Minibinder variants against an aphid RBP11-like protein

The binder covered a mostly helical surface of its target, where leucine, valine and aromatic side chains lay among polar ones. The target was the DNA-directed RNA polymerase RBP11-like dimerisation domain-containing protein from Aphidomorpha, and the 93-residue minibinder met it with helices 1, 3 and 4.

Target sequence: MTELLEDDVNIGPSELDRTFVFEDEGHTLGSLLTYILESFPETDFCAYSIRHPSENKIYLRLKVKNGHTVEDVFKRGFQELNQLLNHVKKTFNKAISTYEDTKATE

Starting binder: SKEEKEKEEKKEALKVALAVLLQENFGIPIDEAKEIMSKMFEDIEKSDDGEAVVEKYHQYAIKNYPAIKSPKDKALAFAIFILAYLALKEVNN

Folding the sequences together gives this model.
Amino acid sequence: MTELLEDDVNIGPSELDRTFVFEDEGHTLGSLLTYILESFPETDFCAYSIRHPSENKIYLRLKVKNGHTVEDVFKRGFQELNQLLNHVKKTFNKAISTYEDTKATE
Amino acid sequence: SKEEKEKEEKKEALKVALAVLLQENFGIPIDEAKEIMSKMFEDIEKSDDGEAVVEKYHQYAIKNYPAIKSPKDKALAFAIFILAYLALKEVNN
């Protein structure tokens, strides 16, 4: 039985500073994730760019402070984005229902 | 026509619901929020660049409403304006 050496994982610059690539995404995802990731005290830097519009993808750079990893901070950022989108969807659906109910009683 | 009347009724419902989102999340007075959404819908229908319209109204809201100050509040406002764009496109589709 051959095992890979898990102990070879280095805590180096790539654990603190990484660029993520998102296929088939644009300014909508880039801006939302950047706003959320910037809100964390663990974040040193976050920005996105579109290098070639014809590629239809974005490049998001995330740098975090010592004591954290880009994977953990990014995972939390994506979870918070999902929570934000669910909040907007839920409150929007409630507002639509309230409006329709009000029109029905007028 | 019947189809045009139904479409305009859906747009009005969308404007009111989106204005409620602005009011509930940021305390924007409902009449001001409705005016924002009406002007945004007009701009969307005149423009080929929906992302530019979304950014215009996002920056307008940040500038004029202090409740939209933290990065999380800015993200929430941005999400609401994106929803406005997508919802209007769906009705017009």
């Amino acid at each position: 039985m051959t095992e890979l050496l898990e102990d070879d994982v280095n805590i180096g610059p790539s654990e603190l500073d990484r660029t993520f690539v998102f296929e088939d995404e644009g300014h909508t995802l880039g801006s939302l994730l950047t706003y959320i990731l910037e809100s964390f005290p663990e974040t040193d830097f976050c920005a996105y760019s579109i290098r070639h519009p014809s590629e239809n993808k974005i490049y998001l750079r995330l740098k975090v402070k010592n004591g954290h990893t880009v994977e953990d901070v990014f995972k939390r950022g994506f979870q918070e984005l999902n929570q934000l989108l669910n909040h907007v969807k839920k409150t929007f659906n409630k507002a639509i229902s309230t409006y329709e109910d009000t029109k029905a009683t007028e | 026509s019947k189809e045009e009347k139904e479409k305009e009724e859906k747009k009005e419902a969308l404007k009111v619901a989106l204005a409620v989102l602005l009011q509930e999340n940021f305390g924007i007075p409902i009449d001001e929020a409705k005016e924002i959404m009406s002007k945004m819908f007009e701009d969307i229908e005149k423009s080929d660049d929906g992302e530019a319209v979304v950014e215009k109204y996002h920056q307008y809201a940040i500038k004029n409403y202090p409740a939209i100050k933290s990065p999380k509040d800015k993200a929430l406002a941005f999400a609401i304006f994106i929803l406005a764009y997508l919802a209007l496109k769906e009705v017009n589709n």

All structures and binding outcomes here came from computation, not experiment. Each candidate was made from the best design so far, called the parent, and compared with it. Mutations were always in the binder.

L14Q changed a helix 1 leucine that rested against target F92. Predicted binding showed a large gain over the parent, and the mutation was kept. Glutamine still touched F92, while binder P71 reached target E38, binder L83 reached target V88, and binder N25 lost its hydrogen bond to target H87. A small shift in seating may have helped, but the local contacts did not explain the gain.

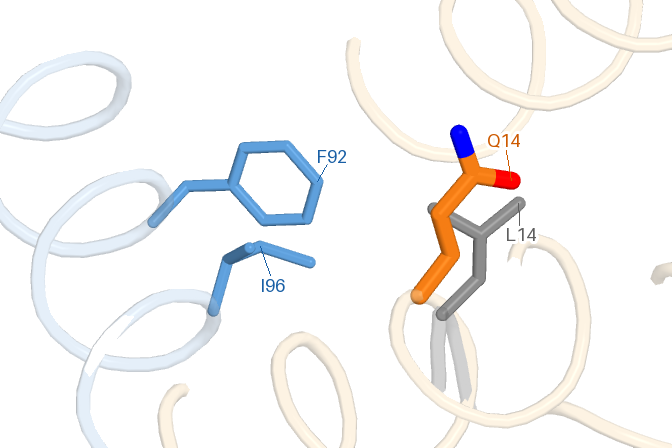
L14Q beside target F92 and I96, with the old side chain gray, the new one orange and target residues blue. Dashes in these pictures mark polar contacts in a single prediction; some don't hold up in repeat predictions, and the text doesn't count them.

A13K+A17K replaced two helix 1 alanines, the first facing target Y99 and the second target F92, A95 and I96. The pair was expected to weaken binding greatly and was dropped. No reliable bound arrangement emerged. Long, charged lysines probably could not fit where the helices approached closely, though neither was tested alone.

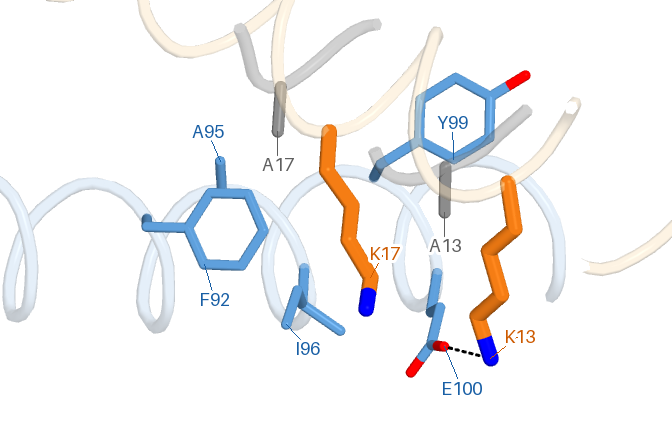
A13K+A17K near target F92, A95, I96 and Y99.

L21V+F78R altered a helix 1 leucine touching target T91 and F92, and a helix 4 phenylalanine touching target T28, S31 and L32. Modelled binding stayed about where it was, so the parent stood. Valine kept both partners, while arginine hydrogen-bonded to S31 and lay along target L32 and Y35. Its long stem may have replaced some of the ring's packing, or the two mutations may have offset each other.

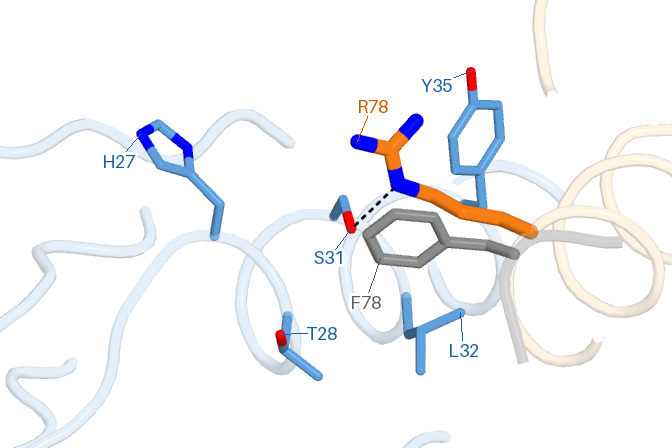
F78R among target T28, S31, L32 and Y35.

Q14I+P71W changed the glutamine on target F92 and a helix 4 proline on target E38 and S39. Judged against the parent, the predicted hold was far looser, and both were discarded. Isoleucine still met F92, while tryptophan touched target I36, S39 and E80. The bulky ring may have disturbed the seating of helix 4, but its effect could not be separated from the loss of glutamine.

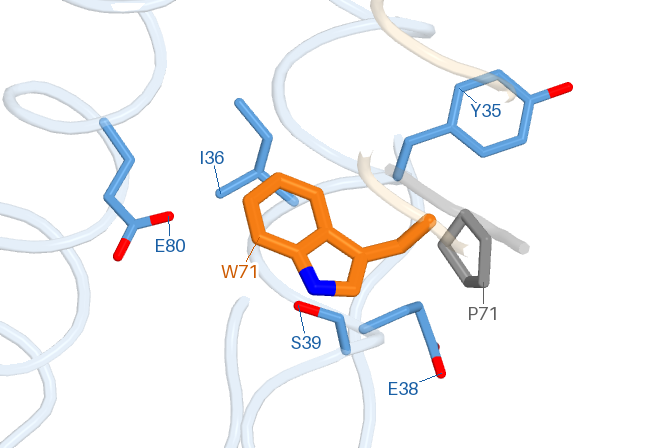
P71W near target I36, E38, S39 and E80.

A75L+F78L put leucines at two helix 4 sites, where alanine had touched target Y35 and phenylalanine target T28, S31 and L32. Computed binding suffered badly, and the parent was retained. The binder could not be placed with confidence. Crowding at 75 or lost ring packing at 78 were both plausible causes on this evidence alone.

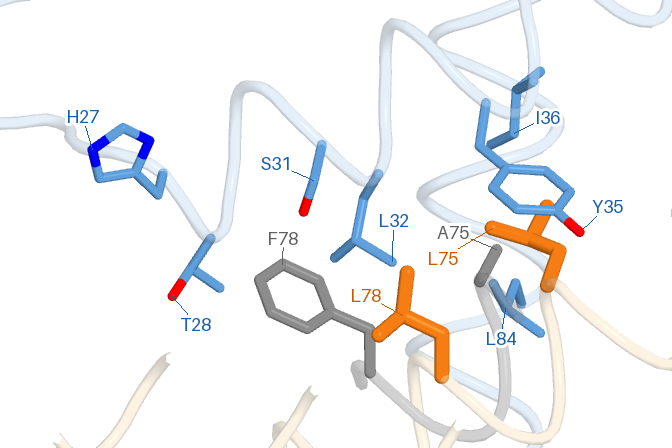
A75L+F78L with target S31, L32, Y35, I36 and L84.

E12Q+A87P changed a helix 1 glutamate that grazed target Y99 and a helix 4 alanine that grazed target F92. The predicted result was a large loss relative to the parent, so neither was kept. Glutamine remained marginal, proline made no stable contact, and binder P71 left target E38. Proline lacks a backbone amide hydrogen and may have distorted helix 4, although it was not tested separately.

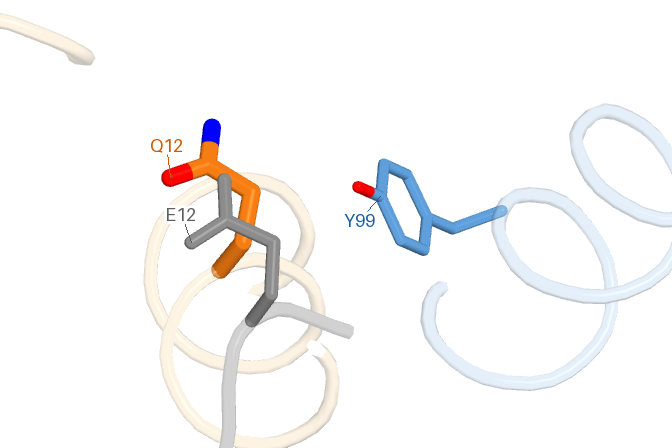
E12Q beside target Y99.

L21M replaced the helix 1 leucine lying on target T91 and F92. It was expected to leave binding roughly unchanged and was not adopted. Methionine kept those contacts and added target V88, suggesting that the site accepted another hydrophobic shape without rewarding extra reach.

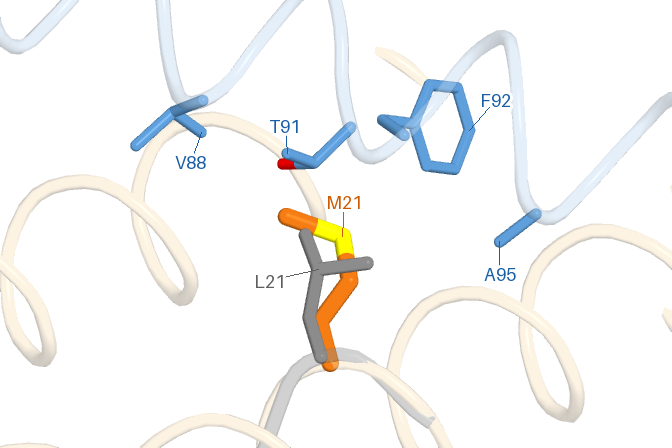
L21M near target V88, T91 and F92.

Q14A+L83V shortened the helix 1 glutamine on target F92 and a helix 4 leucine on target V88 and F92. With this pair, modelled binding got better, and the candidate became the parent. Both sites kept their partners. Binder E51 now touched target T28, while target Y35 gained a hydrogen bond with binder H58 and packing from binder F78. Less bulk around F92 perhaps let the helices settle, but neither mutation could be credited alone.

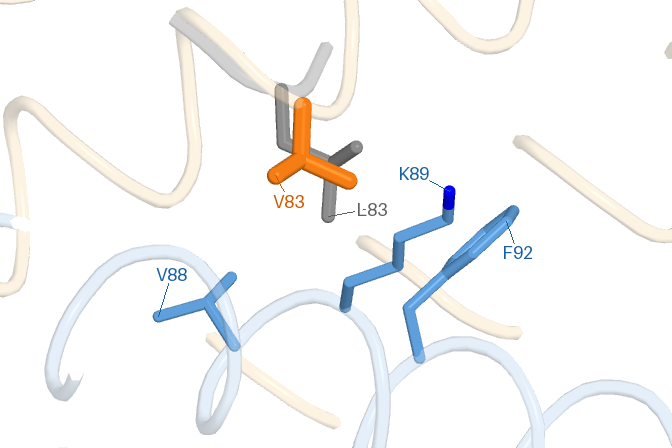
L83V beside target V88, K89 and F92.

F78L, now alone, replaced the ring that touched target T28, S31, L32 and Y35. Against the parent, the predicted hold was firmer, and leucine was carried forward. It kept all those partners except T28, while binder H58 lost its hydrogen bond to Y35. A smaller hydrophobic side chain apparently fitted better, which pointed to A75L as the likelier problem in the earlier pair.

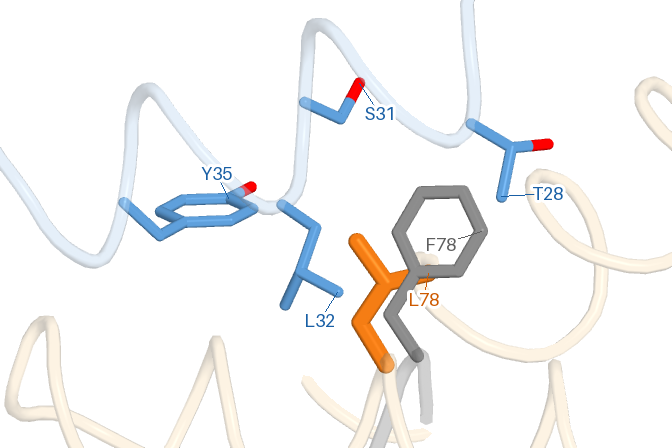
F78L among target T28, S31, L32 and Y35.

L76D+I82L changed two helix 4 residues that contacted target L84 and T28, respectively. Computed binding suffered, and the pair was dropped. Leucine 82 still met T28, but aspartate scarcely reached L84. Placing a short, charged group beside a hydrophobic residue was the more probable cost.

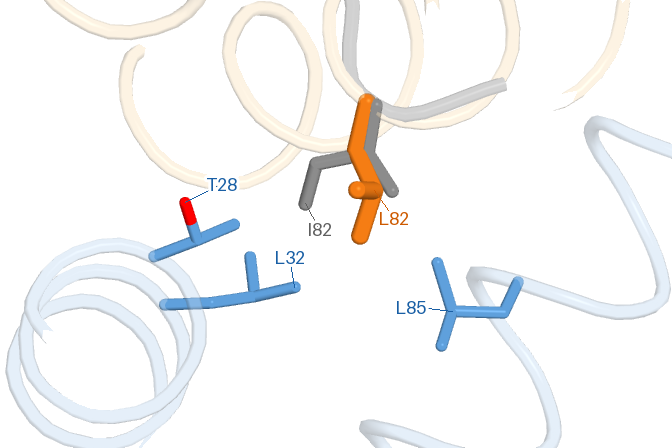
I82L near target T28, L32 and L85.

P71W replaced the helix 4 proline, which in this parent touched target S39. The prediction was a loss in binding, so proline stayed. Tryptophan spread across target Y35, E38 and S39, yet the wider contact did not help. Proline's compact, rigid ring may have better suited the start of the helix.

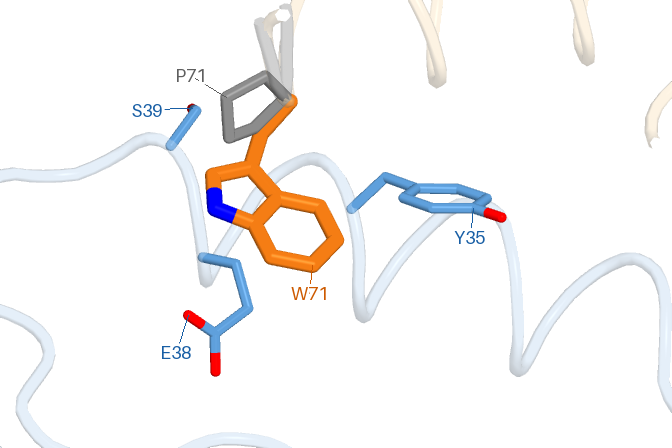
P71W against target Y35, E38 and S39.

A14Q+E55Q restored glutamine where alanine touched target F92 and neutralised a helix 3 glutamate that only brushed target S31. The pair was expected to strengthen binding and became the parent. Binder Q14 contacted target F92 and I96, while binder Q55 rested on target H27 and hydrogen-bonded to S31. Binder E51 also gained a hydrogen bond to the backbone of target T28. Added packing and better polar pairing could each have contributed.

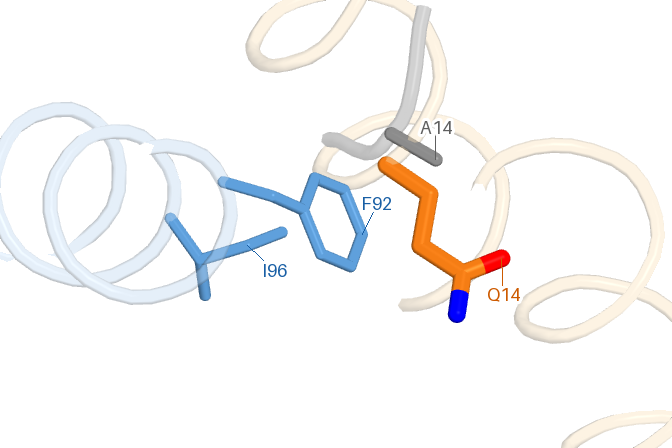
A14Q beside target F92 and I96.

A75M enlarged a helix 4 alanine that lightly touched target L32, Y35, I36 and L84. Here modelled binding got much worse, and alanine was retained. Methionine pressed on Y35 and I36, while binder P71 lost target Y35, E38 and S39. The longer side chain probably propped that end of the helix away from the surface.

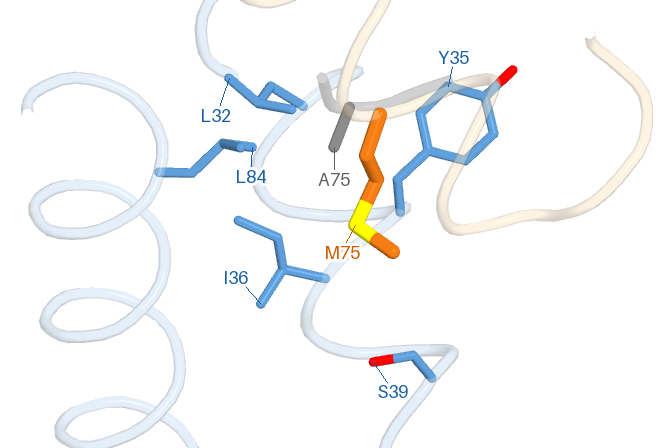
A75M among target L32, Y35, I36, S39 and L84.

Q14I+A75W changed the glutamine on target F92 and I96 together with that same alanine. The predicted hold was far looser than the parent's, and the candidate was set aside. No dependable complex was obtained. Crowding by tryptophan would fit the methionine result, although isoleucine may also have contributed.

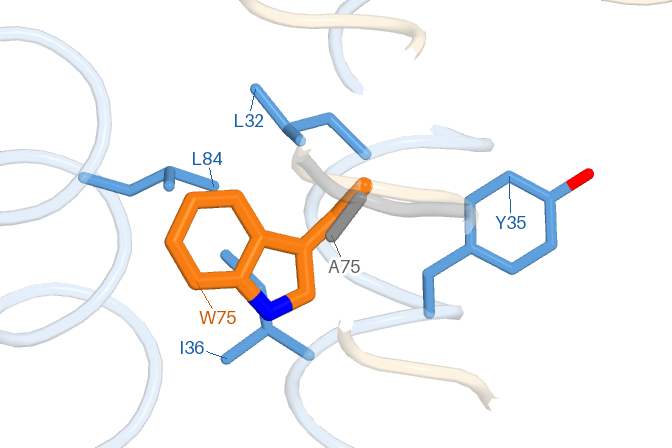
A75W, laid onto the parent's pose, near target L32, Y35, I36 and L84.

Q59M replaced a helix 3 glutamine that skimmed target Y35. Computed binding was essentially unaffected, and the parent stood. Methionine found no lasting contact, although binder H58 regained its hydrogen bond to Y35. Position 59 seemed too peripheral to matter much.

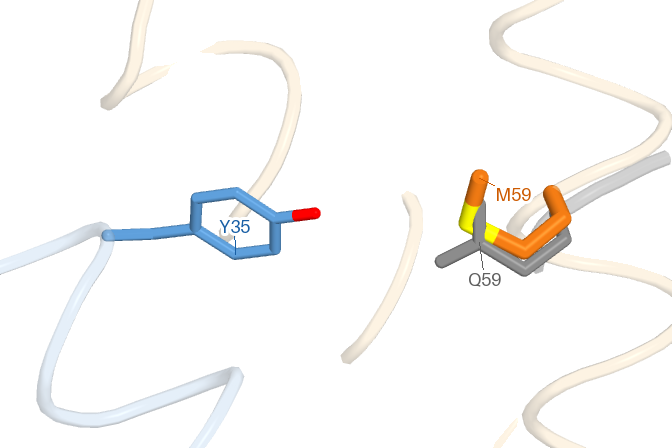
Q59M near target Y35.

G50P+A75L changed a helix 3 glycine with no stable target contact and the alanine beside target L32, Y35, I36 and L84. Predicted binding showed a loss relative to the parent, and neither was kept. Proline stayed off the target, while leucine met Y35, I36 and L84, and binder I82 reached L32. However, binder P71 lost target Y35 and E38, and binder E51 lost its hydrogen bond to the target T28 backbone. Bulk at 75 again seemed unfavorable, and proline may have added strain.

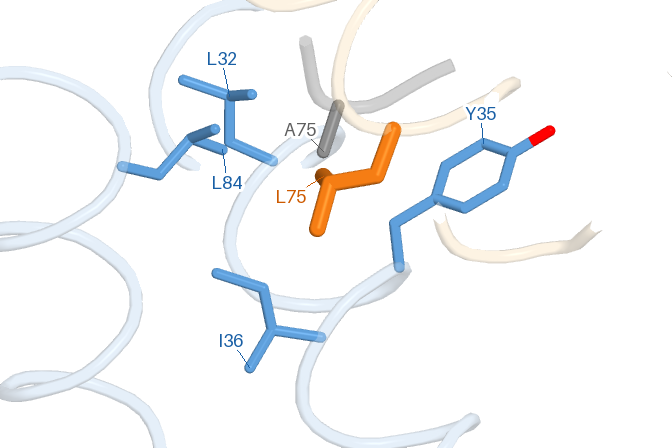
A75L among target L32, Y35, I36 and L84.

L21K put a charge in place of the helix 1 leucine on target T91 and F92. It was expected to weaken binding sharply and was dropped. Lysine hydrogen-bonded to T91 but left F92. Binder V83 gained target K89, while binder L76 and I80 lost target L84 and V88, respectively. Since valine and methionine had kept F92 in candidates that matched their parent, hydrophobic cover there probably mattered more than a new hydrogen bond.

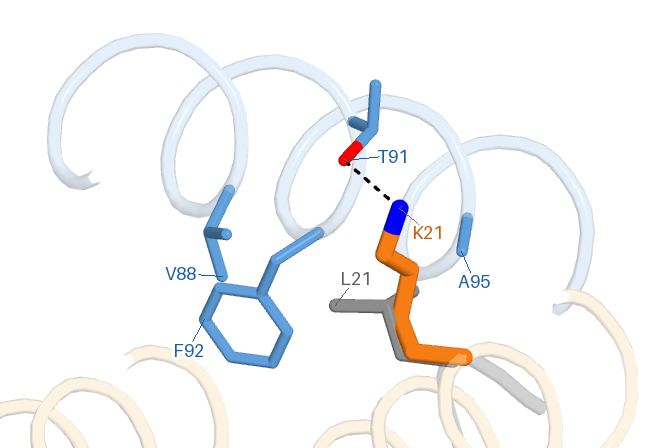
L21K near target V88, T91 and F92.

The best design was the A14Q+E55Q candidate, which differed from the start by L14Q+E55Q+F78L+L83V. It ranked far above the start in predicted binding, and its interface was modelled with confidence.

Final binder: SKEEKEKEEKKEAQKVALAVLLQENFGIPIDEAKEIMSKMFEDIEKSDDGEAVVQKYHQYAIKNYPAIKSPKDKALALAIFIVAYLALKEVNN

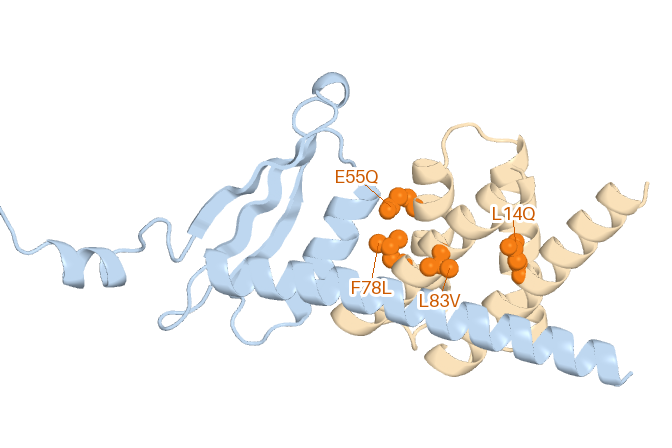
The final complex, with the target pale blue, the binder pale orange and side chains that differ from the start as orange spheres.

Overall, the predictions favored close packing around target F92, supplied by binder A17, L18, L21, V83 and A87, with a small A13 against target Y99 and glutamine rather than leucine at binder 14. Along helix 4 they favored proline at 71, alanine at 75, a hydrophobic residue at 76 for target L84, and leucine at 78 for target L32 and Y35. Binder E51 and Q55 provided polar partners for target H27, T28 and S31. The changes to avoid were bulk at binder 71 or 75 and lysine at 21. On the weaker evidence of paired mutations, the predictions also disfavored lysines at 13 and 17, aspartate at 76 and proline at 87.